Client: My target is a DUF1436 family protein from Pasteurellaceae. What site does it offer a binder?

Consultant: A stretch of sheet, with neighbouring loops and helices that supply hydrophobic side chains.

Client: Here is the target sequence: MSKSKSIFIEVNCDFILVTSLITGMLSMVNPDQDFIFNEVDISDLDLGRLIKEKLNESKEISFEEFQAIFNSEKMEGLQKNLEEEMKKHYGYKNKKSIYKDMSSLSLEQDDLCITISPLHQDSLDGSTGISLPDNSPLEFKYDKNISDEELGKAIRQALTYCTSIYR

And the starting minibinder, 89 residues long: MSGPDLIIESVGPKVAFPSEEEAEEYAETLESLLRNKGFAVEVELVPLGTVIDEEDDKEHILYEQIVYHLDEGGRRLEPAPADRRVFRL

Backbone model:
């Protein structure tokens, strides 16, 4: 059975952040990565390369590893530290300024496909999947061997489907 | 608040256990981990059938795991469309 890889993509007017995830009991941020705030006008080619790099950092972990990492000091305060860096670098006054205009995608890869899922922002820092009228999920599937440039284009196309209670 | 920044929830990875008792302990463990970080949740494991475990070659019960968020009154919120929810601690 193939292993799944998973990442999360966040875009606002100032940056693109691509976060690698690890999956144990649930999916959570991979604490062993560099968090890089990319310019929103990064090329499609470079965006696709970044996505594939972050997917390669993703992994499945054991039940015991999940508990140890979930409760670890390294995970403690990781989000708050990242938000403080955002505030310092971009001048945000508060959490609302960071997230109100954010769009997000979930992206997963298996042995055959990359699946990109646009999300609906249903709280300031929370999001959920989008259902089509027939209750099936809104998602876009591509061959895992999609070129870097086409992947970057696919990401930008998927972002146009994101929705929010604030817009 | 502290803990992991991103949890994709509602429907987690499928898990298998040799007994219902072990499945209940797993669910309680996940529920406790999340509650200790301040999430108002309940975890439910829904049996899907049986599988042969690769390590012990014995029959295990396969489960779908579902994380329900709770409202202020302790009632389960309906799962979001597409059963994905991303939240931060």
């Amino acid at each position: 059975m193939s292993k799944s890889k998973s990442i999360f993509i966040e875009v606002n007017c100032d940056f693109i952040l691509v976060t690698s995830l690890i999956t144990g009991m649930l999916s959570m941020v991979n604490p062993d990565q560099d968090f890089i705030f990319n310019e929103v006008d990064i090329s499609d080619l470079d965006l696709g390369r970044l996505i594939k790099e972050k997917l390669n950092e993703s992994k499945e972990i054991s039940f015991e590893e999940f508990q140890a990492i979930f409760n670890s000091e390294k995970m403690e305060g990781l989000q708050k530290n990242l938000e403080e860096e955002m505030k310092k670098h971009y001048g945000y006054k508060n959490k609302k300024s960071i997230y109100k205009d954010m769009s997000s995608l979930s992206l997963e890869q298996d042995d055959l496909c990359i699946t990109i899922s646009p999300l609906h922002q249903d709280s300031l820092d929370g999001s959920t999947g989008i259902s089509l009228p027939d209750n099936s999920p809104l998602e876009f599937k591509y061959d895992k061997n999609i070129s870097d440039e086409e992947l970057g284009k696919a990401i930008r196309q998927a972002l146009t489907y994101c929705t929010s209670i604030y817009r | 608040m502290s803990g992991p920044d991103l949890i994709i929830e509602s429907v987690g990875p499928k898990v298998a256990f040799p007994s219902e008792e072990e499945a209940e302990e797993y669910a309680e463990t996940l529920e406790s981990l999340l509650r200790n970080k301040g999430f108002a949740v309940e975890v439910e494991l829904v049996p899907l059938g049986t599988v042969i475990d690769e390590e012990d070659d014995k029959e295990h019960i396969l489960y779908e795991q579902i994380v329900y968020h709770l409202d202020e009154g302790g009632r389960r919120l309906e799962p979001a469309p597409a059963d994905r929810r991303v939240f931060r601690l």

Consultant: The structures are computed, as is every verdict on whether a swap helps, hurts or preserves binding; nothing is measured. At the start, the binder's first helix lies against the target's Met25, Leu26, Phe63, Phe66 and Phe70. Its fifth strand pairs with the target backbone at Ser127 and Gly129 and presents arginines to acidic side chains. Each mutant is compared with the parent, meaning the best design so far.

Client: Does changing arginine 85 to histidine make this a better binder?

Consultant: No, it's predicted to be about the same, so the parent stays. Arg85, on the binder's fifth strand, forms a salt bridge with target Asp122, while histidine only grazes target Ser127 and Thr128. That bridge appears dispensable, although new contacts from the binder's first strand may offset its loss.

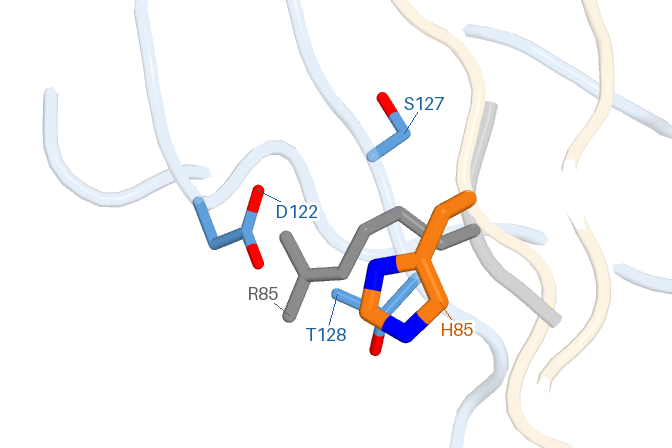
Arginine 85 to histidine, with the old side chain gray, the new one orange, and target Asp122, Ser127 and Thr128 blue. These views use one predicted model apiece and draw its polar contacts as dashes; the text counts only contacts that most of the models share.

Client: Would the proline 4 to isoleucine mutant be a stronger or a weaker candidate?

Consultant: Neither; it seems equivalent in the predictions and isn't kept. Pro4, in the binder's opening loop, has no lasting partner. Isoleucine reaches target Phe70 and Met75, but the binder shifts and gives up some packing elsewhere, so the effects may cancel.

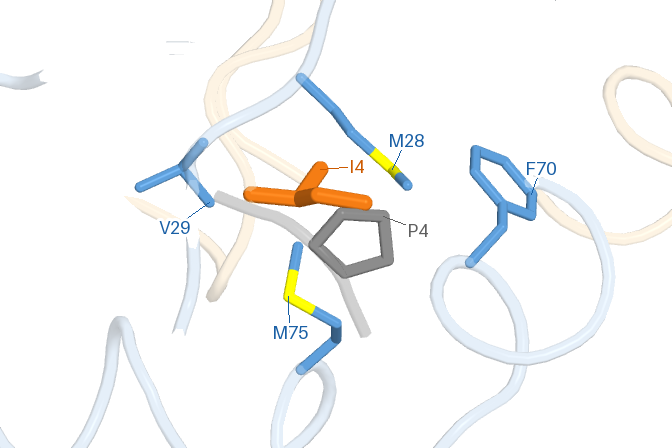
Proline 4 to isoleucine, with target Met28, Val29, Phe70 and Met75.

Client: Weaker or stronger: the binder with aspartate 5 to leucine?

Consultant: Stronger, by prediction, and it becomes the parent. Asp5, on the binder's first strand, only skims target Met75, Leu78 and Gln79. With leucine the binder repositions: the side chain rests on target Phe8 and Leu21, and the backbone hydrogen-bonds to target Val29. Binder Leu6 also gains target Leu26 and Phe70. A nonpolar side chain probably suits this patch because, unlike a carboxylate, it sheds water cheaply.

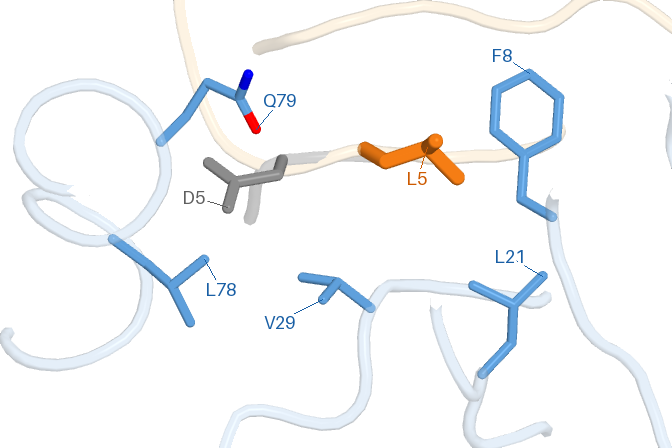
Aspartate 5 to leucine, with target Phe8, Leu21, Val29, Leu78 and Gln79.

Client: Suppose someone swaps leucine 30 to phenylalanine and leucine 33 to glutamate. Would that be an upgrade?

Consultant: No, a predicted downgrade, so both leucines stay. In the binder's first helix, Phe30 keeps target Met25 but loses Leu26. Binder Glu33 hydrogen-bonds to target Gln67 and Asn71 but loses Phe66. Those bonds may not repay putting a charge on a greasy surface, though either swap could be responsible.

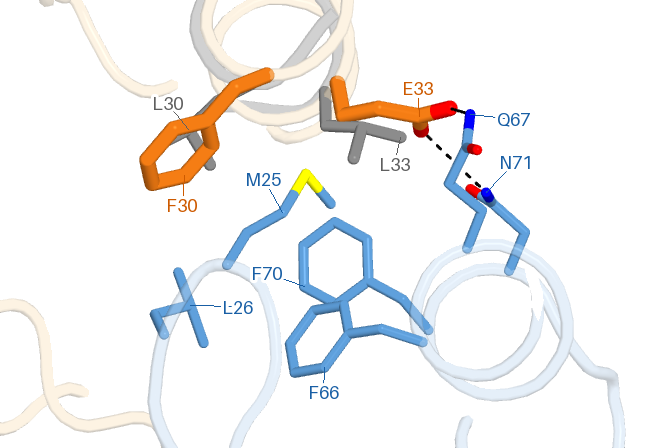
Leucine 30 to phenylalanine and leucine 33 to glutamate, with target Met25, Leu26, Phe66, Gln67, Phe70 and Asn71.

Client: Assess whether leucine 33 to tryptophan, together with proline 81 to tyrosine, damages binding.

Consultant: It does; modelled binding suffers, and the pair is dropped. Tryptophan retains leucine's target partners, Phe66 and Phe70, and adds Leu26, Phe63 and Gln67, but binder Tyr26 and Thr29 lose contacts. Binder loop position 81 hardly meets the target either way. The big ring may unseat the helix, but the swaps aren't tested separately.

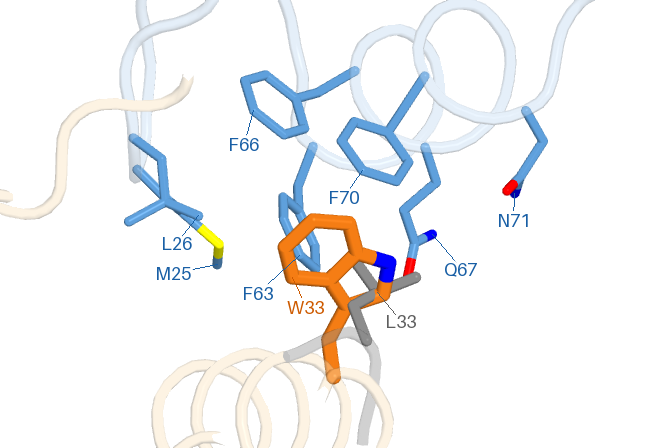
Leucine 33 to tryptophan, with target residues including Leu26, Phe63, Phe66, Gln67 and Phe70.

Client: Does isoleucine 8 to lysine make it a better binder?

Consultant: No, a worse one by prediction, so isoleucine stays. Ile8, on the binder's first strand, just brushes target Leu26, whereas lysine lies against it. The closer contact presumably comes at the cost of bringing a charge near a hydrophobic residue.

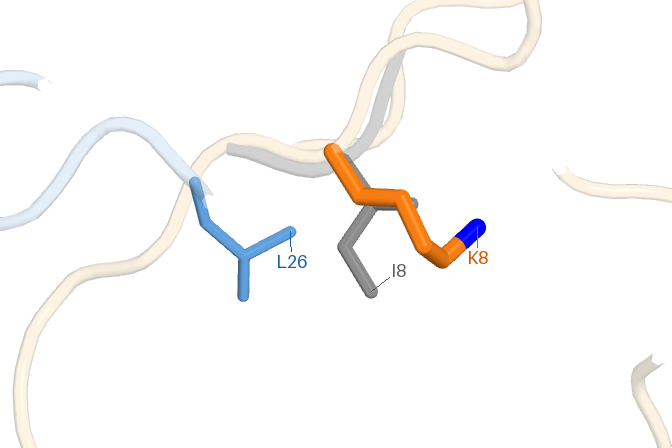
Isoleucine 8 to lysine, with target Leu26.

Client: Would a mutant with tyrosine 26 to phenylalanine and arginine 88 to lysine be a stronger or a weaker candidate?

Consultant: Weaker, it seems from the predictions, and neither is kept. Either ring at binder position 26 meets target Met25 and Phe63. On the fifth strand, lysine preserves arginine's salt bridge to target Glu10, but loses target Tyr99 and the hydrogen bond to the backbone of target Asp125. Arginine's broad, flat tip may matter, though the missing tyrosine hydroxyl can't be ruled out.

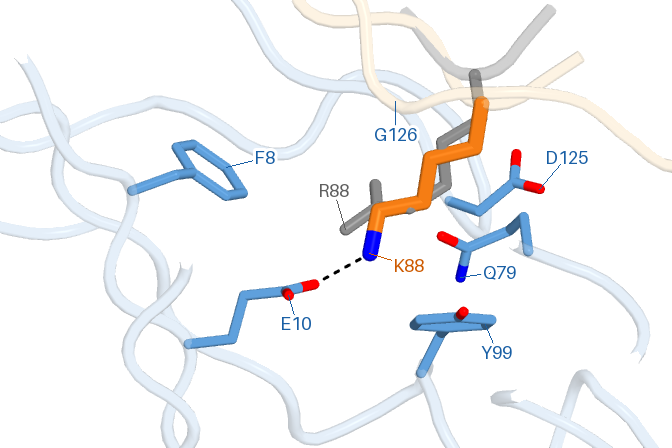
Arginine 88 to lysine, with target residues including Glu10, Gln79, Tyr99 and Asp125.

Client: Weaker or stronger: the binder with leucine 30 to isoleucine?

Consultant: Weaker, as modelled, so the parent stands. Binder Leu30 touches both Met25 and Leu26 of the target; isoleucine reaches only Met25, and binder Leu33 loses target Phe66. The two side chains are equal in size, which suggests that where they branch matters.

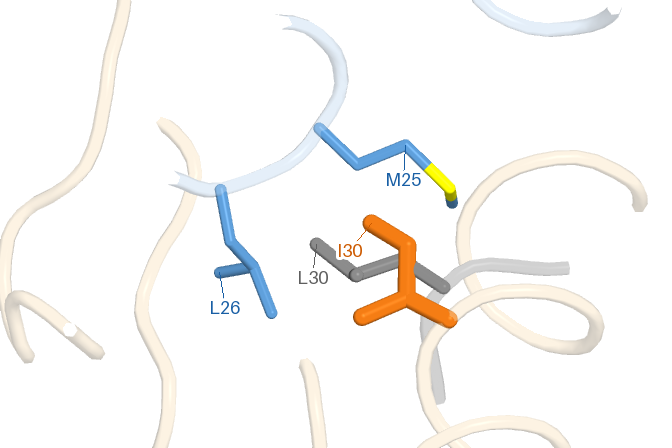
Leucine 30 to isoleucine, with target Met25 and Leu26.

Client: Suppose someone swaps glutamate 54 to isoleucine. Is that an upgrade?

Consultant: No, the prediction is more of a wash, and glutamate stays. Glu54, in a binder loop, grazes target Met1, and isoleucine finds no regular partner. There seems little to gain or lose here.

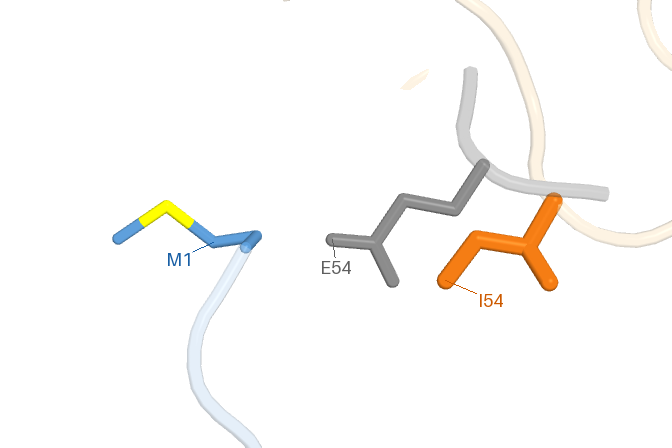
Glutamate 54 to isoleucine, with target Met1.

Client: Assess whether glutamate 9 to aspartate, together with alanine 80 to serine, damages binding.

Consultant: It doesn't; predicted binding improves, and this mutant becomes the parent. Glu9, on the binder's first strand, sits near the like charge of target Glu108, while the shorter aspartate stays clear. In a binder loop, Ala80 has no consistent contact, and serine lightly touches target Asn135. Reduced repulsion is plausible, as is a small polar gain, but neither swap can take the credit alone.

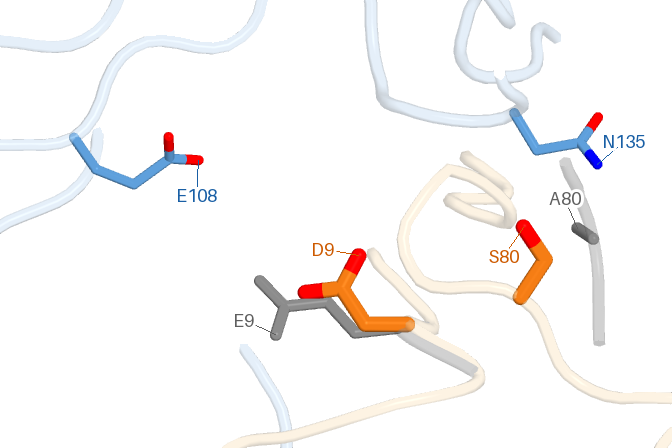
Glutamate 9 to aspartate and alanine 80 to serine, with target Glu108 and Asn135.

Client: Do serine 2 to aspartate and arginine 84 to methionine make it a better binder?

Consultant: No, it's computed to be worse, so both are left behind. Binder Ser2 hydrogen-bonds to the backbone of target Lys80; aspartate loses that and lies near the negative target Glu83. On the fifth strand, methionine keeps the backbone bonds and touches target Leu119, but forfeits arginine's salt bridge to target Glu108 and hydrogen bond to target Ser106. Either change in charge could account for the result.

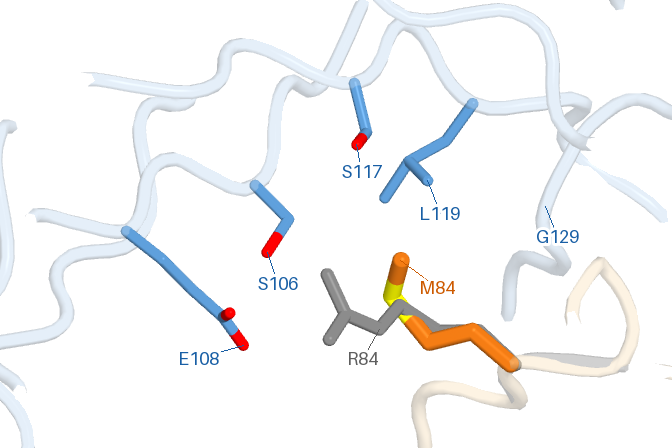
Arginine 84 to methionine, with target Ser106, Glu108, Ser117, Leu119 and Gly129.

Client: Would the proline 4 to glycine mutant be a stronger or a weaker candidate?

Consultant: Stronger, the predictions suggest, making it the new parent. Binder Pro4 by now leans on target Met75, which glycine scarcely reaches. However, binder Gly3 gains a backbone hydrogen bond with target Gln79, and binder Leu5 adds target Thr19. Glycine's flexibility probably lets its neighbours settle, outweighing losses such as binder Leu89's contact with target Phe70.

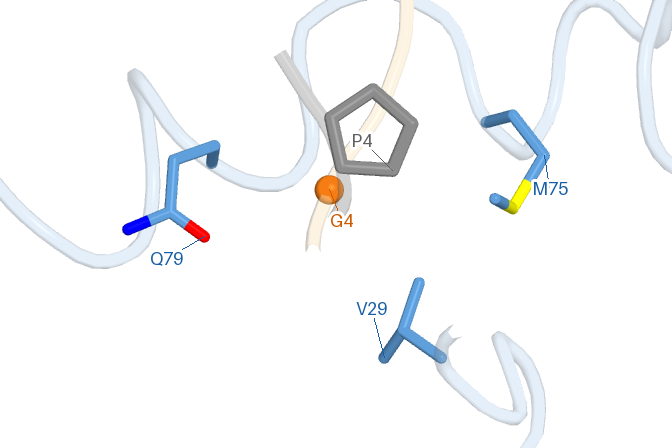
Proline 4 to glycine, with target Val29, Met75 and Gln79.

Client: Weaker or stronger: the binder with alanine 82 to serine?

Consultant: Neither, by prediction, so alanine stays. Both residues sit in a binder loop against target Ser131 and Pro137, and serine adds hydrogen bonds to target Ser131 and the backbone of target Asn135. These may merely replace bonds to water.

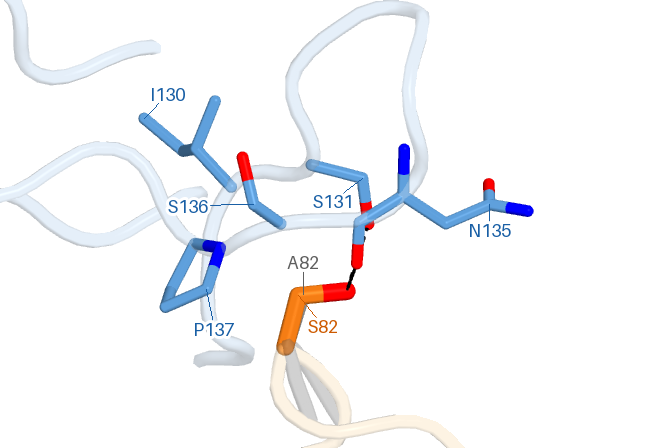
Alanine 82 to serine, with target residues including Ser131, Asn135 and Pro137.

Client: Suppose the swap is lysine 14 to asparagine. Would that be an upgrade?

Consultant: No, it's expected to be a wash, and the parent is unchanged. Lys14, on the binder's second strand, makes only glancing contact with target Met1. Asparagine has no settled contact, so the position looks peripheral.

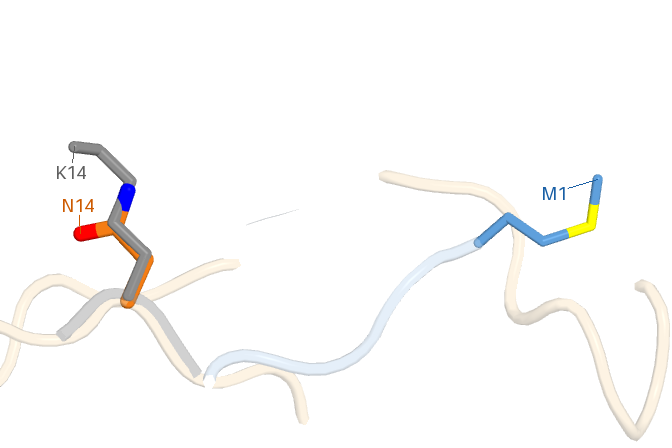
Lysine 14 to asparagine, with target Met1.

Client: Assess whether glycine 4 to tryptophan damages binding.

Consultant: It does; computed binding suffers, so glycine stays. Where glycine hardly touches anything, tryptophan covers target Met28, Val29, Phe70 and Met75, so the contacts alone don't explain the drop. Since isoleucine's extra packing also brings no gain, backbone freedom may count for more in this loop than burial.

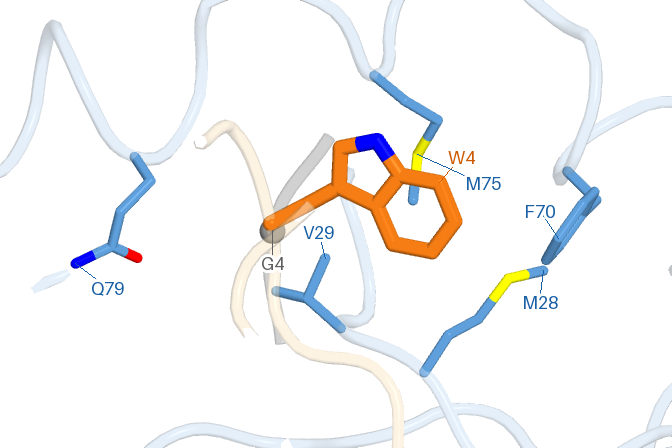
Glycine 4 to tryptophan, with target Met28, Val29, Phe70, Met75 and Gln79.

Client: Does leucine 33 to phenylalanine make it a better binder?

Consultant: No, a far worse one in the predictions, and leucine stays. The ring keeps target Phe66 and Phe70 and adds Leu26, Phe63 and Gln67, while binder Thr29 loses target Met25 and Gln67. The mutants carrying tryptophan or glutamate here lose those same Thr29 contacts, hinting that leucine is what lets the helix lie comfortably.

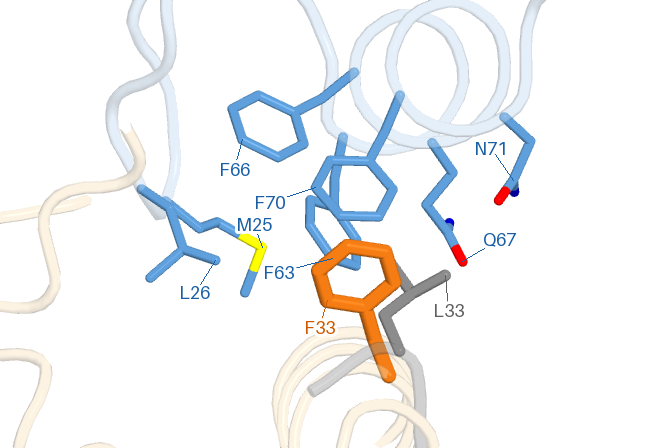
Leucine 33 to phenylalanine, with target residues including Met25, Leu26, Phe63, Phe66, Gln67 and Phe70.

Client: Would the isoleucine 7 to asparagine mutant be a stronger or a weaker candidate?

Consultant: Much weaker, it seems from the modelling, so it isn't kept. Both residues hydrogen-bond through the binder's first-strand backbone to target Ser27, but isoleucine also covers target Leu21, whereas asparagine lies against Ser27. Strand pairing apparently needs that hydrophobic support. Binder Asp9 also comes close to target Glu108, which may add repulsion.

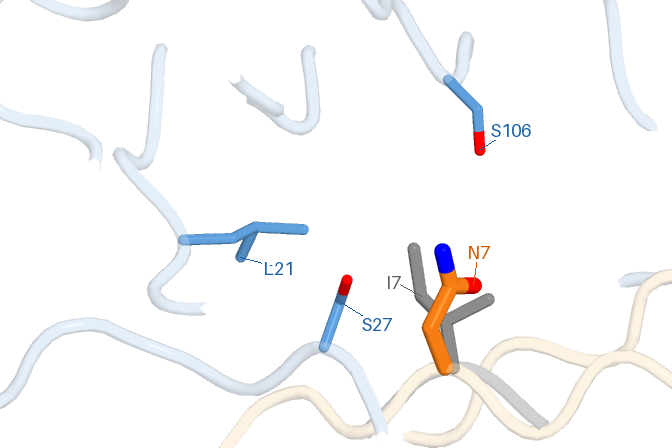
Isoleucine 7 to asparagine, with target Leu21, Ser27 and Ser106.

Client: Weaker or stronger: the binder with lysine 14 to tyrosine?

Consultant: Neither; predicted binding is about level, and lysine stays. Its faint touch on target Met1 disappears, and tyrosine finds nothing to hold, much as with asparagine.

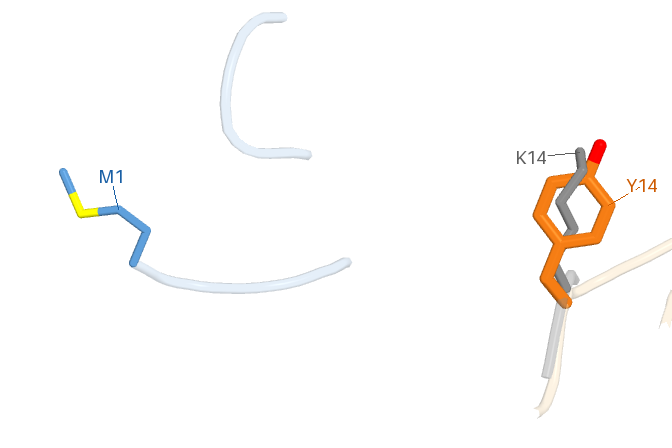
Lysine 14 to tyrosine, with target Met1.

Client: Which design ranks best overall?

Consultant: The one combining proline 4 to glycine, aspartate 5 to leucine, glutamate 9 to aspartate and alanine 80 to serine. It is predicted to bind far better than the start, with a confidently modelled interface.

Its sequence is: MSGGLLIIDSVGPKVAFPSEEEAEEYAETLESLLRNKGFAVEVELVPLGTVIDEEDDKEHILYEQIVYHLDEGGRRLEPSPADRRVFRL

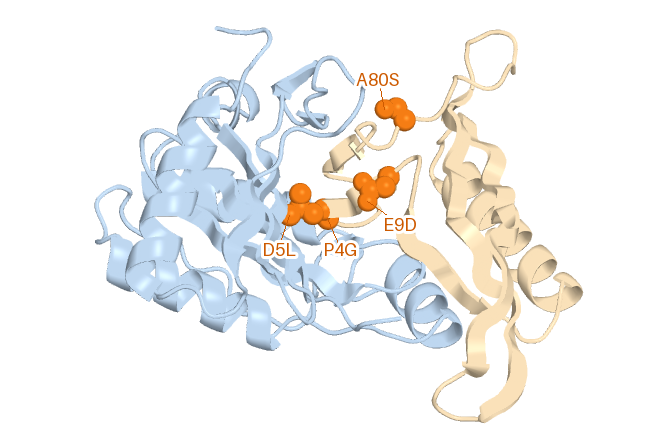
The whole final complex, with the target pale blue, the binder pale orange, and side chains that differ from the start as orange spheres.

Client: So what does this target want from a binder?

Consultant: The predictions favor a first strand that pairs with target Ser27 and Val29 and is hydrophobic: binder Leu5 covers target Phe8, Thr19 and Leu21, binder Leu6 meets target Leu26 and Phe70, and binder Ile7 shares target Leu21. A flexible glycine at position 4 suits the approach to that strand.

On the binder's helix, they favor leucines at 30 and 33, facing target Met25, Leu26, Phe66 and Phe70. On the fifth strand, they favor keeping arginines at 84 and 88, opposite target Glu108 and Glu10. That preference rests on paired swaps, as does the one for binder Asp9 with Ser80.

They argue against polar or charged replacements at binder positions 5, 7 and 8, tryptophan at 4, aromatic rings at 33 and altered branching at 30. The swaps at 14, 54, 82 and 85 make little predicted difference. Extra contacts alone are a poor guide here: the predictions favor side chains that fit while leaving their neighbours in place.